# Fitting an antibody to the penicillinase repressor

A glutamine sits midway along one helix of the penicillinase repressor, flanked by greasy side chains and lysines. Our antibody Fv starts with its heavy chain against that helix and its light chain on the next.

Target: MNYTHGSLENHIMNVVWALEEDNQDVNICVNTVLEKMNGNGSTRAYTTVKTVMDRLVNKELLTRYKIGKKFCYKSTSSRMQMGKLAIQKLASQYFRNDLGSLAKTVEKEFNQTL

Starting antibody: VH: QVQLVQSGAEVKKPGSSVKVSCKASGGIFSDYDISWVRQAPGQGLEWMGSIFPVFGTTNYAQKFQGRVTITADESTSTAYMELSSLRSEDTAVYYCARALLGAMDHWGQGTLVTVSS VL: DIQMTQSPSSVSASVGDRVTITCRASQGIRSFLNWYQQKPGKAPKLLIYAAKKLQSGVPSRFSGSGSGTDFTLTISSLQPEDFATYYCQQPYSGSTFGQGTKVEIK

Predicted structure:
């Protein structure tokens, strides 16, 4: 599974996941994502969001289907699943593939003993 | 749809080496840790080591350090485990497994390696 | 290396029984503890991950509990397909399996 590359790709995936977490039966089209993003102060164009969503389909982070004449999208993996994959990569990259060391590092940051 | 297919059974002499392959299909190979676990006849499961294919990062059980080499080839979605200086005690079924945060959710069919004189 | 000790080594039980298997780590492993089921001639099957989270497709009669060093797998009402060997596994530092617990028909 490919990882998100840019900040817009990541933002769109988080919008898709948020919508799916709110209603697992939701149909997500480009306008659904665009409205959520613009409601948060973003000023993205429809064509920009569509281009990136179709790129995410090519990366296998979204699947695309039709309802009537419109394309709708669904994530291929949940936010939690993708988070676990990212943690595994982080453990390999900086923690010698040792999950205990990663866990200790995170806990040490928040356990202010000295 | 994720499948891990291992190479066939092998019979080896003491002192030789064995290299077992594990080909992944139906999913992304490089995003997961690949673990090797063996099981001697009538015995329990024994973790040998793992690799994260993207970086080639390995982690070996202390018991096998110096005898085991785990590698991966992203272009063929295949991991390899090589065990050297074989002894009769190394007779076992060798499994590969895909792991996420250490949980092995997909396993190969196993490869029997018999070490006998 | 972290040692994982399972108890009991075997248990003889009837269909419908509640079965409890314990696993003890030689040092703290937080909730980094997985449970597997293995039937003869088959690869292991993941049941429980992160001490208590049920793997997809696993019946709800299986549950896990514990943290730190002491962990428990419970089968609330044993079914015919549950006669198997069960293993705990820590992925906290490298990985280590317990020695297994065989659940047999009484």
């Amino acid at each position: 599974m490919n990882y998100t590359h840019g900040s817009l790709e990541n933002h769109i995936m988080n919008v898709v996941w948020a919508l799916e977490e709110d209603n697992q039966d939701v149909n997500i089209c480009v306008n659904t994502v665009l409205e959520k993003m613009n409601g948060n102060g973003s000023t993205r164009a429809y064509t920009t969001v569509k281009t990136v969503m179709d790129r995410l389909v090519n990366k296998e982070l979204l699947t695309r289907y039709k309802i009537g004449k419109k394309f709708c999208y669904k994530s291929t993996s949940s936010r939690m699943q993708m988070g676990k994959l990212a943690i595994q990569k982080l453990a390999s990259q900086y923690f010698r593939n040792d999950l205990g060391s990663l866990a200790k590092t995170v806990e040490k940051e928040f356990n202010q003993t000295l | 749809q994720v499948q891990l297919v291992q190479s066939g059974a092998e019979v080896k002499k003491p002192g030789s080496s064995v290299k077992v392959s594990c080909k992944a299909s139906g999913g992304i190979f490089s995003d997961y840790d690949i673990s090797w676990v063996r099981q001697a006849p009538g015995q329990g499961l024994e973790w040998m080591g793992s690799i994260f294919p993207v970086f080639g990062t390995t982690n070996y059980a202390q018991k096998f350090q110096g005898r085991v080499t785990i590698t991966a080839d992203e272009s063929t979605s295949t991991a390899y485990m090589e065990l050297s200086s074989l002894r009769s005690e190394d007779t076992a079924v060798y499994y590969c497994a895909r792991a996420l945060l250490g949980a092995m959710d997909h396993w190969g069919q196993g490869t029997l390696v018999t070490v006998s004189s | 290396d972290i040692q994982m000790t399972q108890s009991p080594s075997s248990v003889s039980a009837s269909v419908g029984d509640r079965v409890t298997i314990t696993c003890r780590a030689s040092q703290g492993i937080r909730s980094f503890l997985n449970w597997y089921q293995q039937k003869p001639g088959k690869a292991p099957k993941l049941l429980i991950y992160a001490a208590k989270k049920l793997q997809s497709g696993v019946p709800s009669r299986f549950s896990g509990s514990g943290s730190g060093t002491d962990f428990t797998l419970t089968i609330s009402s044993l079914q015919p397909e549950d006669f198997a060997t069960y293993y705990c596994q820590q992925p906290y530092s490298g990985s280590t399996f317990g020695q297994g617990t065989k659940v047999e028909i009484k």

Every structure and outcome here is computed, and nothing was measured. Numbering runs sequentially along each chain. Antibody residues are marked heavy or light, and the rest are the target's. Each design is compared with the parent, the best so far.

## Heavy D31→Y / light Y92→H

Would you expect this pair to destabilise the complex?

Prediction: no, stability likely stays the same. Heavy D31 only grazes the target, while tyrosine rests on Y3 and hydrogen-bonds to Q88 through its backbone. Light H92 adds a backbone bond to L99 but gives up K104. The changes may cancel, and the parent stays.

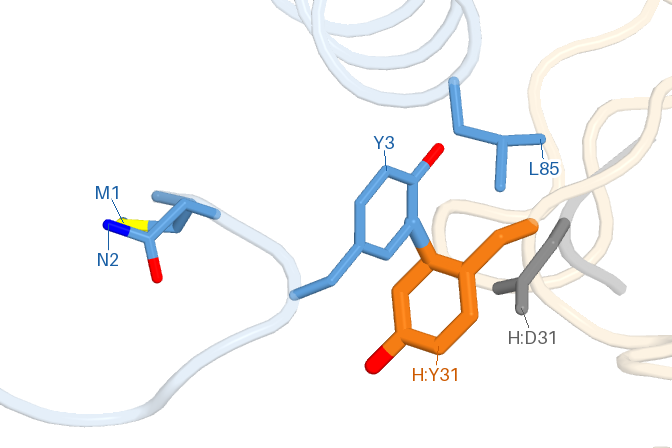
Heavy D31→Y near Y3 and L85, with the old side chain gray, the new orange and the target blue. In every panel, a dashed line is a polar contact in that particular model; the text follows the consensus of the predictions, so the two can differ.

## Heavy D31→V/T57→N

Does this variant bind less well than the parent?

Prediction: yes, less well. Heavy V31 gains L85 and a backbone bond to Q88. Heavy N57 still bonds to S92 but leaves R96. Heavy F55 also slips off S92, and light Y92 off K104, losses that may outweigh the gains.

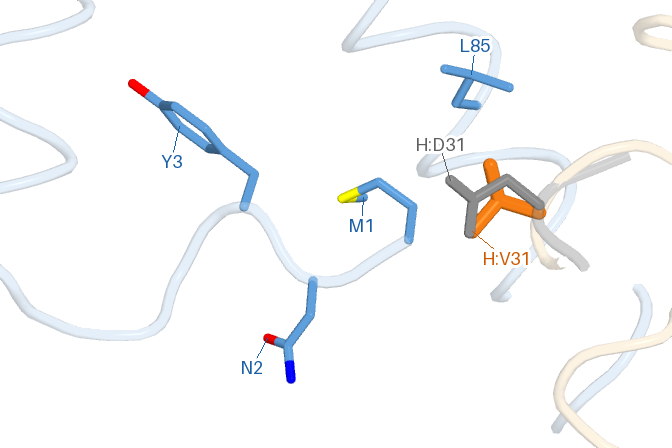
Heavy D31→V near Y3 and L85.

## Heavy L100→Y/L101→T

Do these CDR-H3 swaps sacrifice binding strength?

Prediction: yes, heavily, and no reliable pose emerges. The two leucines covered K84, L85, I87, Q88 and L99. Tyrosine may crowd the helix, while threonine probably covers too little.

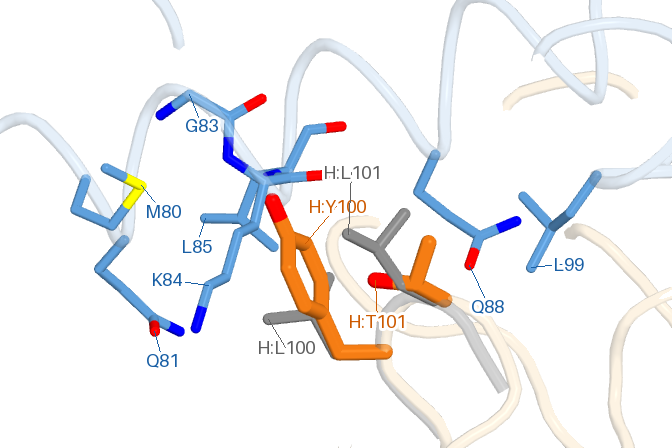
Heavy L100→Y/L101→T on the parent's pose, near K84, L85 and L99.

## Heavy D33→S/T57→D/L100→I

What happens to binding with one swap in each heavy loop?

Prediction: it drops sharply, leaving the fit uncertain. The original residues supplied hydrogen bonds to N97 and S92 and packing against K84 and L85. No single swap can be blamed.

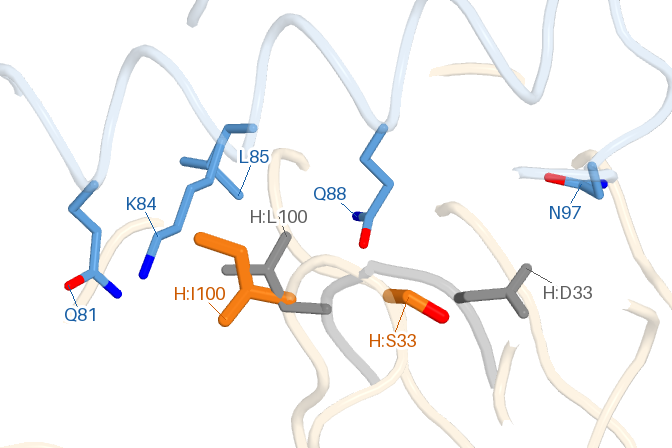
Heavy L100→I/D33→S near K84, L85 and N97.

## Heavy D33→E/I51→H / light Y92→R

Would you expect this trio to destabilise the complex?

Prediction: yes, severely, with no dependable arrangement. Heavy D33 bonded to N97, while heavy I51 had no lasting contact. Light Y92 lay against G100 and K104, where arginine could meet charge repulsion.

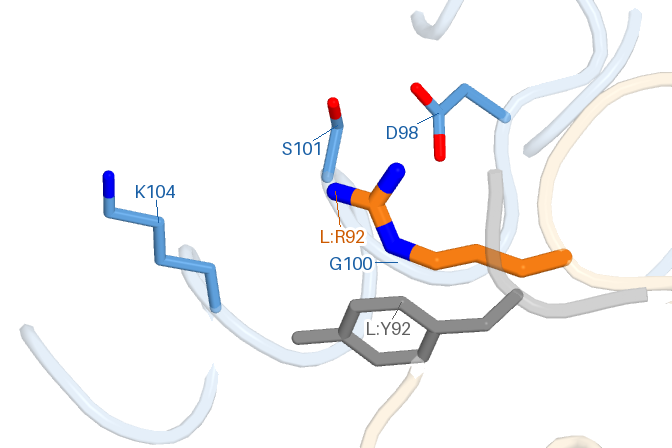
Light Y92→R near G100 and K104.

## Heavy D33→S/F52→L / light R30→L

Does this variant bind less well than the parent?

Prediction: yes, far less well, and its placement is unclear. Heavy D33 bonded to N97, and heavy F52 spanned Q88, K89 and S92. Light R30 formed a salt bridge with E107, which leucine cannot do.

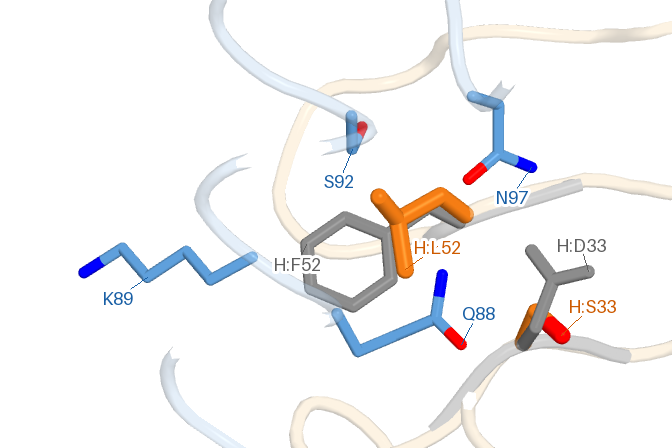
Heavy F52→L/D33→S on the parent's pose, near Q88, K89, S92 and N97.

## Heavy G102→F / light R30→I

Does this pair sacrifice binding strength?

Prediction: yes, greatly, without a convincing pose. Heavy G102 just brushed Q88 and L99, and a ring may not fit there. Isoleucine again removes the charge facing E107.

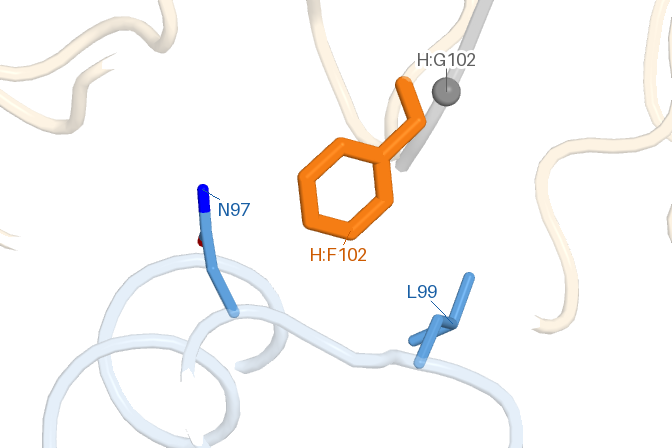
Heavy G102→F near N97 and L99.

## Heavy I28→K/F55→M / light F32→D

Introduce these three, and what happens to binding?

Prediction: it falls steeply, and the docking is unresolved. Heavy I28 touched M1, and heavy F55 covered K89, S92 and Q93. Light F32 sat on L99 and A103, a nonpolar patch that probably suits aspartate poorly.

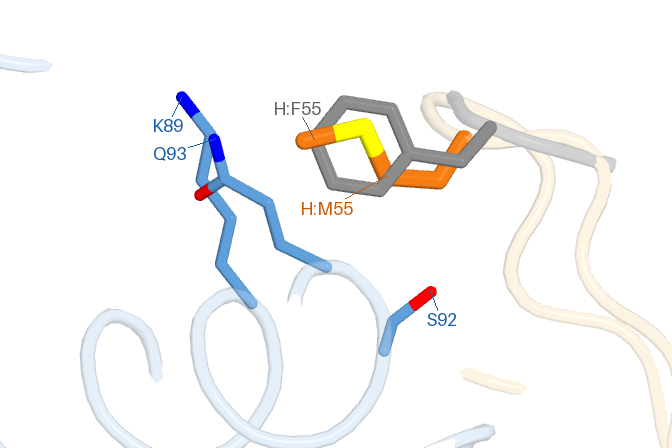
Heavy F55→M on the parent's pose, near K89, S92 and Q93.

## Heavy I28→L/S30→G/F52→L

Would you expect these swaps to destabilise the complex?

Prediction: no, it is likely stabilised, and this becomes the parent. Heavy L28 trades M1 for packing and a backbone bond with E60. Heavy L52 keeps only K89, and heavy G30, like the serine, makes no lasting contact.

Heavy D31 now meets L85, Q88 and K89, while heavy D33 lets go of N97, suggesting that CDR-H1 has resettled. Heavy F52→L also appeared in a losing design, so its company matters.

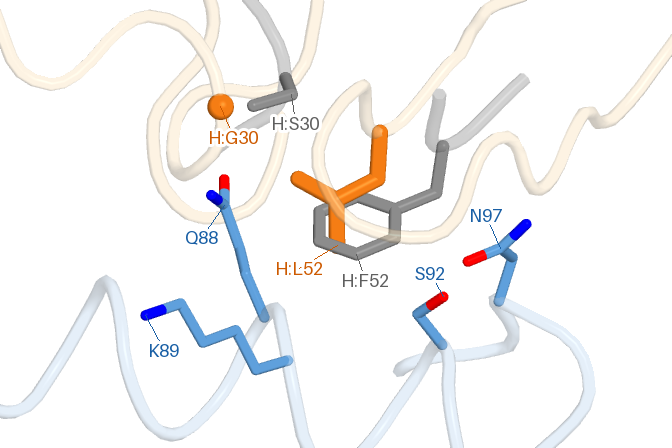
Heavy F52→L/S30→G near Q88, K89 and S92.

## Heavy G27→N/D31→L/L100→T

Does this variant bind less well than the parent?

Prediction: no, it binds better and takes over as parent. Heavy N27 lies against E60 and T76, where glycine hardly reached. Heavy L31 forfeits a salt bridge to K89 but preserves the packing and the Q88 bond. Heavy T100 exchanges L85 for a hydrogen bond to Q81, and heavy L28 gains M82. The wider footprint may repay the lost charge pair.

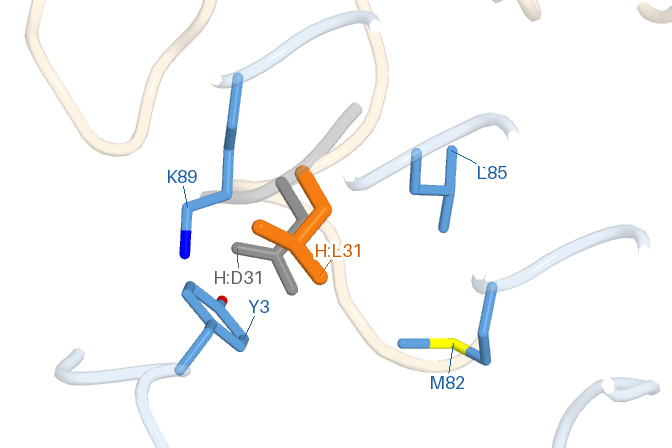
Heavy D31→L near M82, L85 and K89.

## Heavy F55→V/T100→K

Does this pair sacrifice binding strength?

Prediction: yes, badly, with no trustworthy pose. Valine has less reach than the ring that covered K89 and Q93. Lysine displaces the threonine bonded to Q81 and may repel K84.

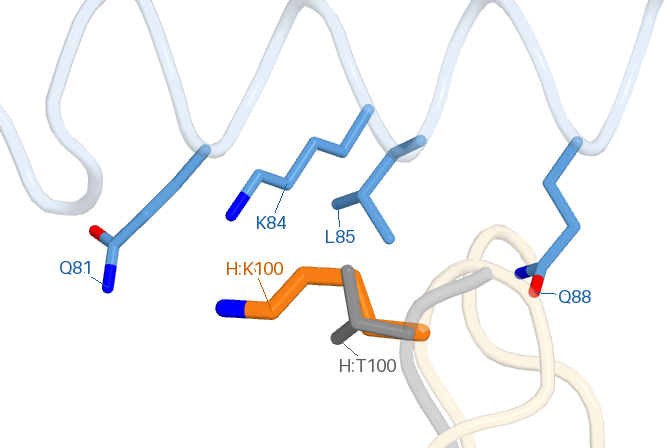
Heavy T100→K near Q81 and K84.

## Heavy L31→I/Y32→F / light R30→K

What happens to binding after these conservative swaps?

Prediction: it decreases greatly, and the pose is in doubt. Isoleucine reshapes the residue against L85 and K89. Phenylalanine lacks heavy Y32's hydroxyl, the likely link to Q81, and lysine may pair differently with E107. Any of these could matter.

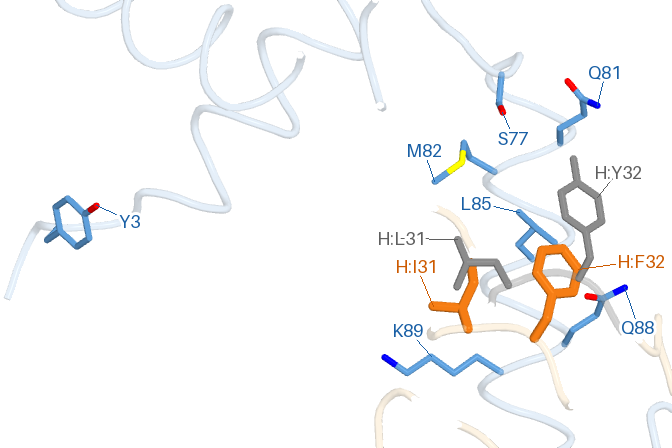
Heavy L31→I/Y32→F near Q81, L85 and K89.

## Heavy D33→I/F55→N

Would you expect this pair to destabilise the complex?

Prediction: no, it is likely stabilised, giving a new parent. Heavy D33 was scarcely touching Q88, and isoleucine now presses against it. Heavy N55 leaves K89 and Q93 to hydrogen-bond with S92, while heavy T57 switches from bonding that serine to packing on it. Replacing an underused charge with nonpolar contact may help, though neither swap is tested alone.

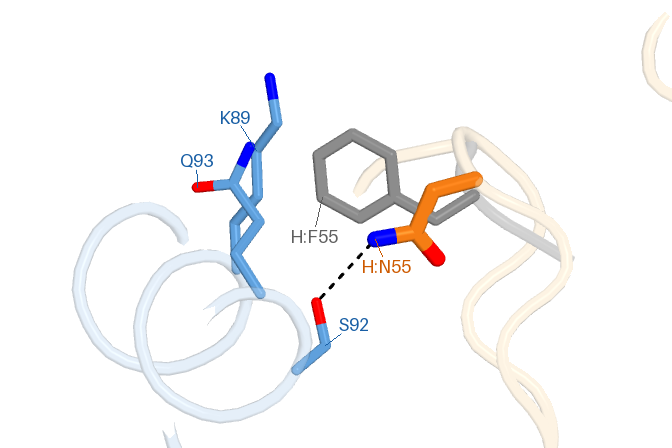
Heavy F55→N near K89, S92 and Q93.

## Heavy L28→R/A99→T / light Y92→L

Does this variant bind less well than the parent?

Prediction: yes, much less well. Heavy R28 bonds to E60, T76 and S77 but abandons M82, and heavy T99 adds a backbone bond to Q88. Light L92 loses its backbone bond to G100. The links from heavy T100 to Q81 and light S93 to D98 also vanish, so the new bonds seem to come at the expense of the existing fit.

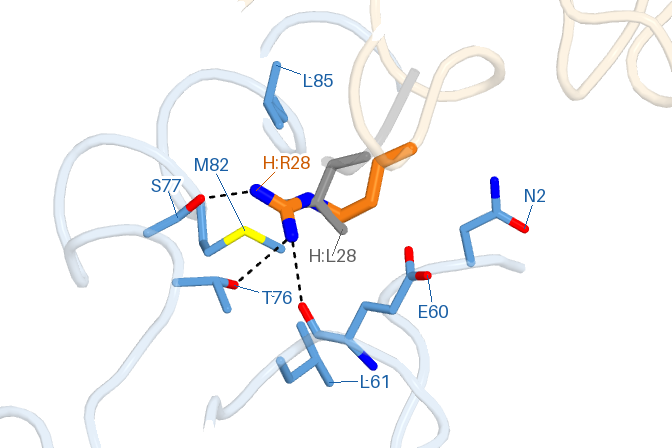
Heavy L28→R near E60, T76, S77 and M82.

## Heavy N27→G/T100→F

Does this pair sacrifice binding strength?

Prediction: yes, a great deal. Heavy G27 gives up T76 and most contact with E60. Heavy F100 covers Q81, K84 and L85 but loses the hydrogen bond. Heavy L101 leaves L99 and heavy L28 leaves M82, perhaps because the ring props the surfaces apart.

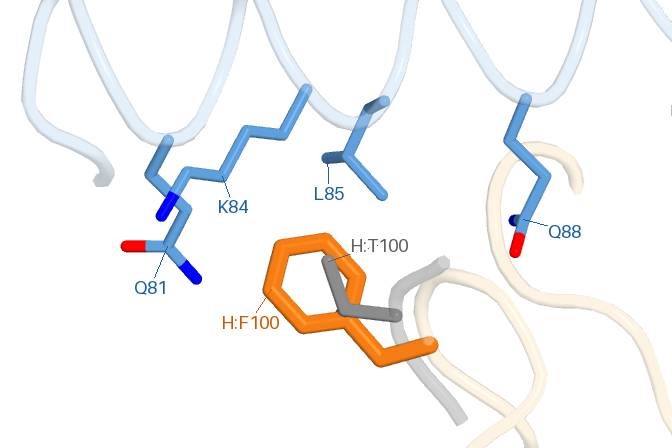
Heavy T100→F near Q81, K84 and L85.

## Heavy F29→G/Y32→W/T57→Q

What happens to binding with these three?

Prediction: it plunges, and no clear pose remains. Heavy F29 had no stable target contact but may brace CDR-H1. Tryptophan enlarges the residue against Q81 and L85, and glutamine lengthens the one against S92.

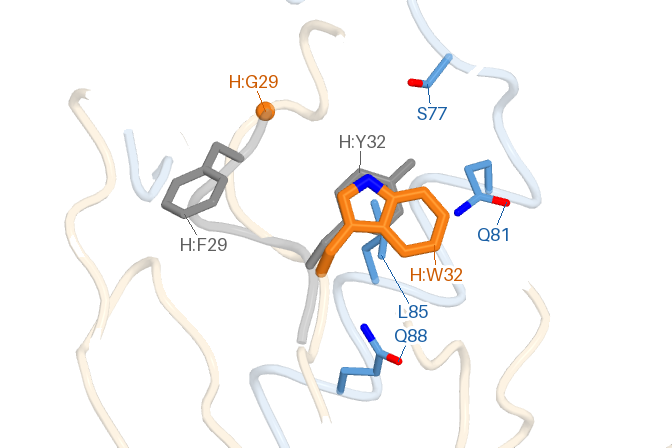
Heavy Y32→W/F29→G near Q81 and L85.

## Heavy N27→H/V54→T

Would you expect this pair to destabilise the complex?

Prediction: no, stability likely holds steady. Heavy H27 keeps T76 but loses E60, while heavy T54 settles against K89, which valine only skimmed. The trade looks even, and the parent stays.

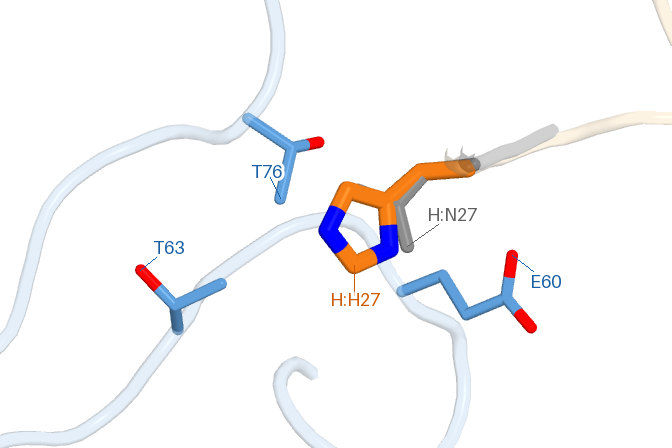
Heavy N27→H near E60 and T76.

## What this target wants

The best design is the heavy D33→I/F55→N variant, which also carries heavy G27→N/I28→L/S30→G/D31→L/F52→L/L100→T. It has a confidently modelled interface and is predicted to bind far better than the start.

Final antibody: VH: QVQLVQSGAEVKKPGSSVKVSCKASGNLFGLYIISWVRQAPGQGLEWMGSILPVNGTTNYAQKFQGRVTITADESTSTAYMELSSLRSEDTAVYYCARATLGAMDHWGQGTLVTVSS VL: DIQMTQSPSSVSASVGDRVTITCRASQGIRSFLNWYQQKPGKAPKLLIYAAKKLQSGVPSRFSGSGSGTDFTLTISSLQPEDFATYYCQQPYSGSTFGQGTKVEIK

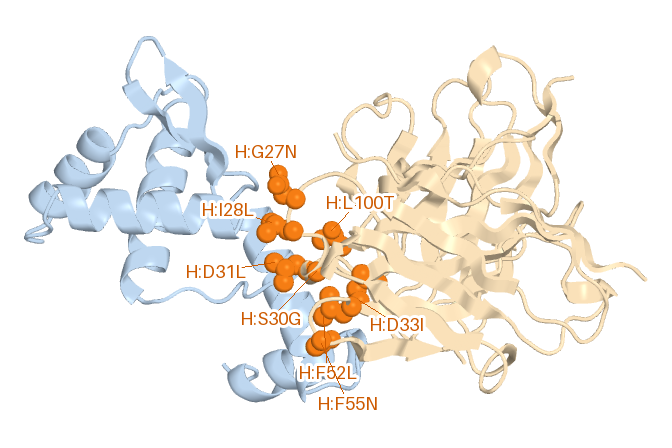
The final complex, target pale blue and antibody pale orange, with changed side chains as orange spheres.

Swaps always came in groups, so single-position lessons are inferences. The predictions favor aliphatic side chains around Q88: leucine at heavy 31, 52 and 101, and isoleucine at heavy 33. Heavy L31 and L101 also bond to that glutamine through their backbones.

Polar partners flank this core, with heavy Y32 and T100 at Q81 and heavy N55 and T57 at S92. Heavy N27 and L28 extend the interface to E60, T76 and M82. The light chain fares best unchanged, with light R30 facing E107, light F32 on L99 and A103, and light Y92 against G100.

The predictions discourage rings or lysine at heavy 100, positive charge at heavy 28, and replacing heavy Y32, heavy T57 or light R30.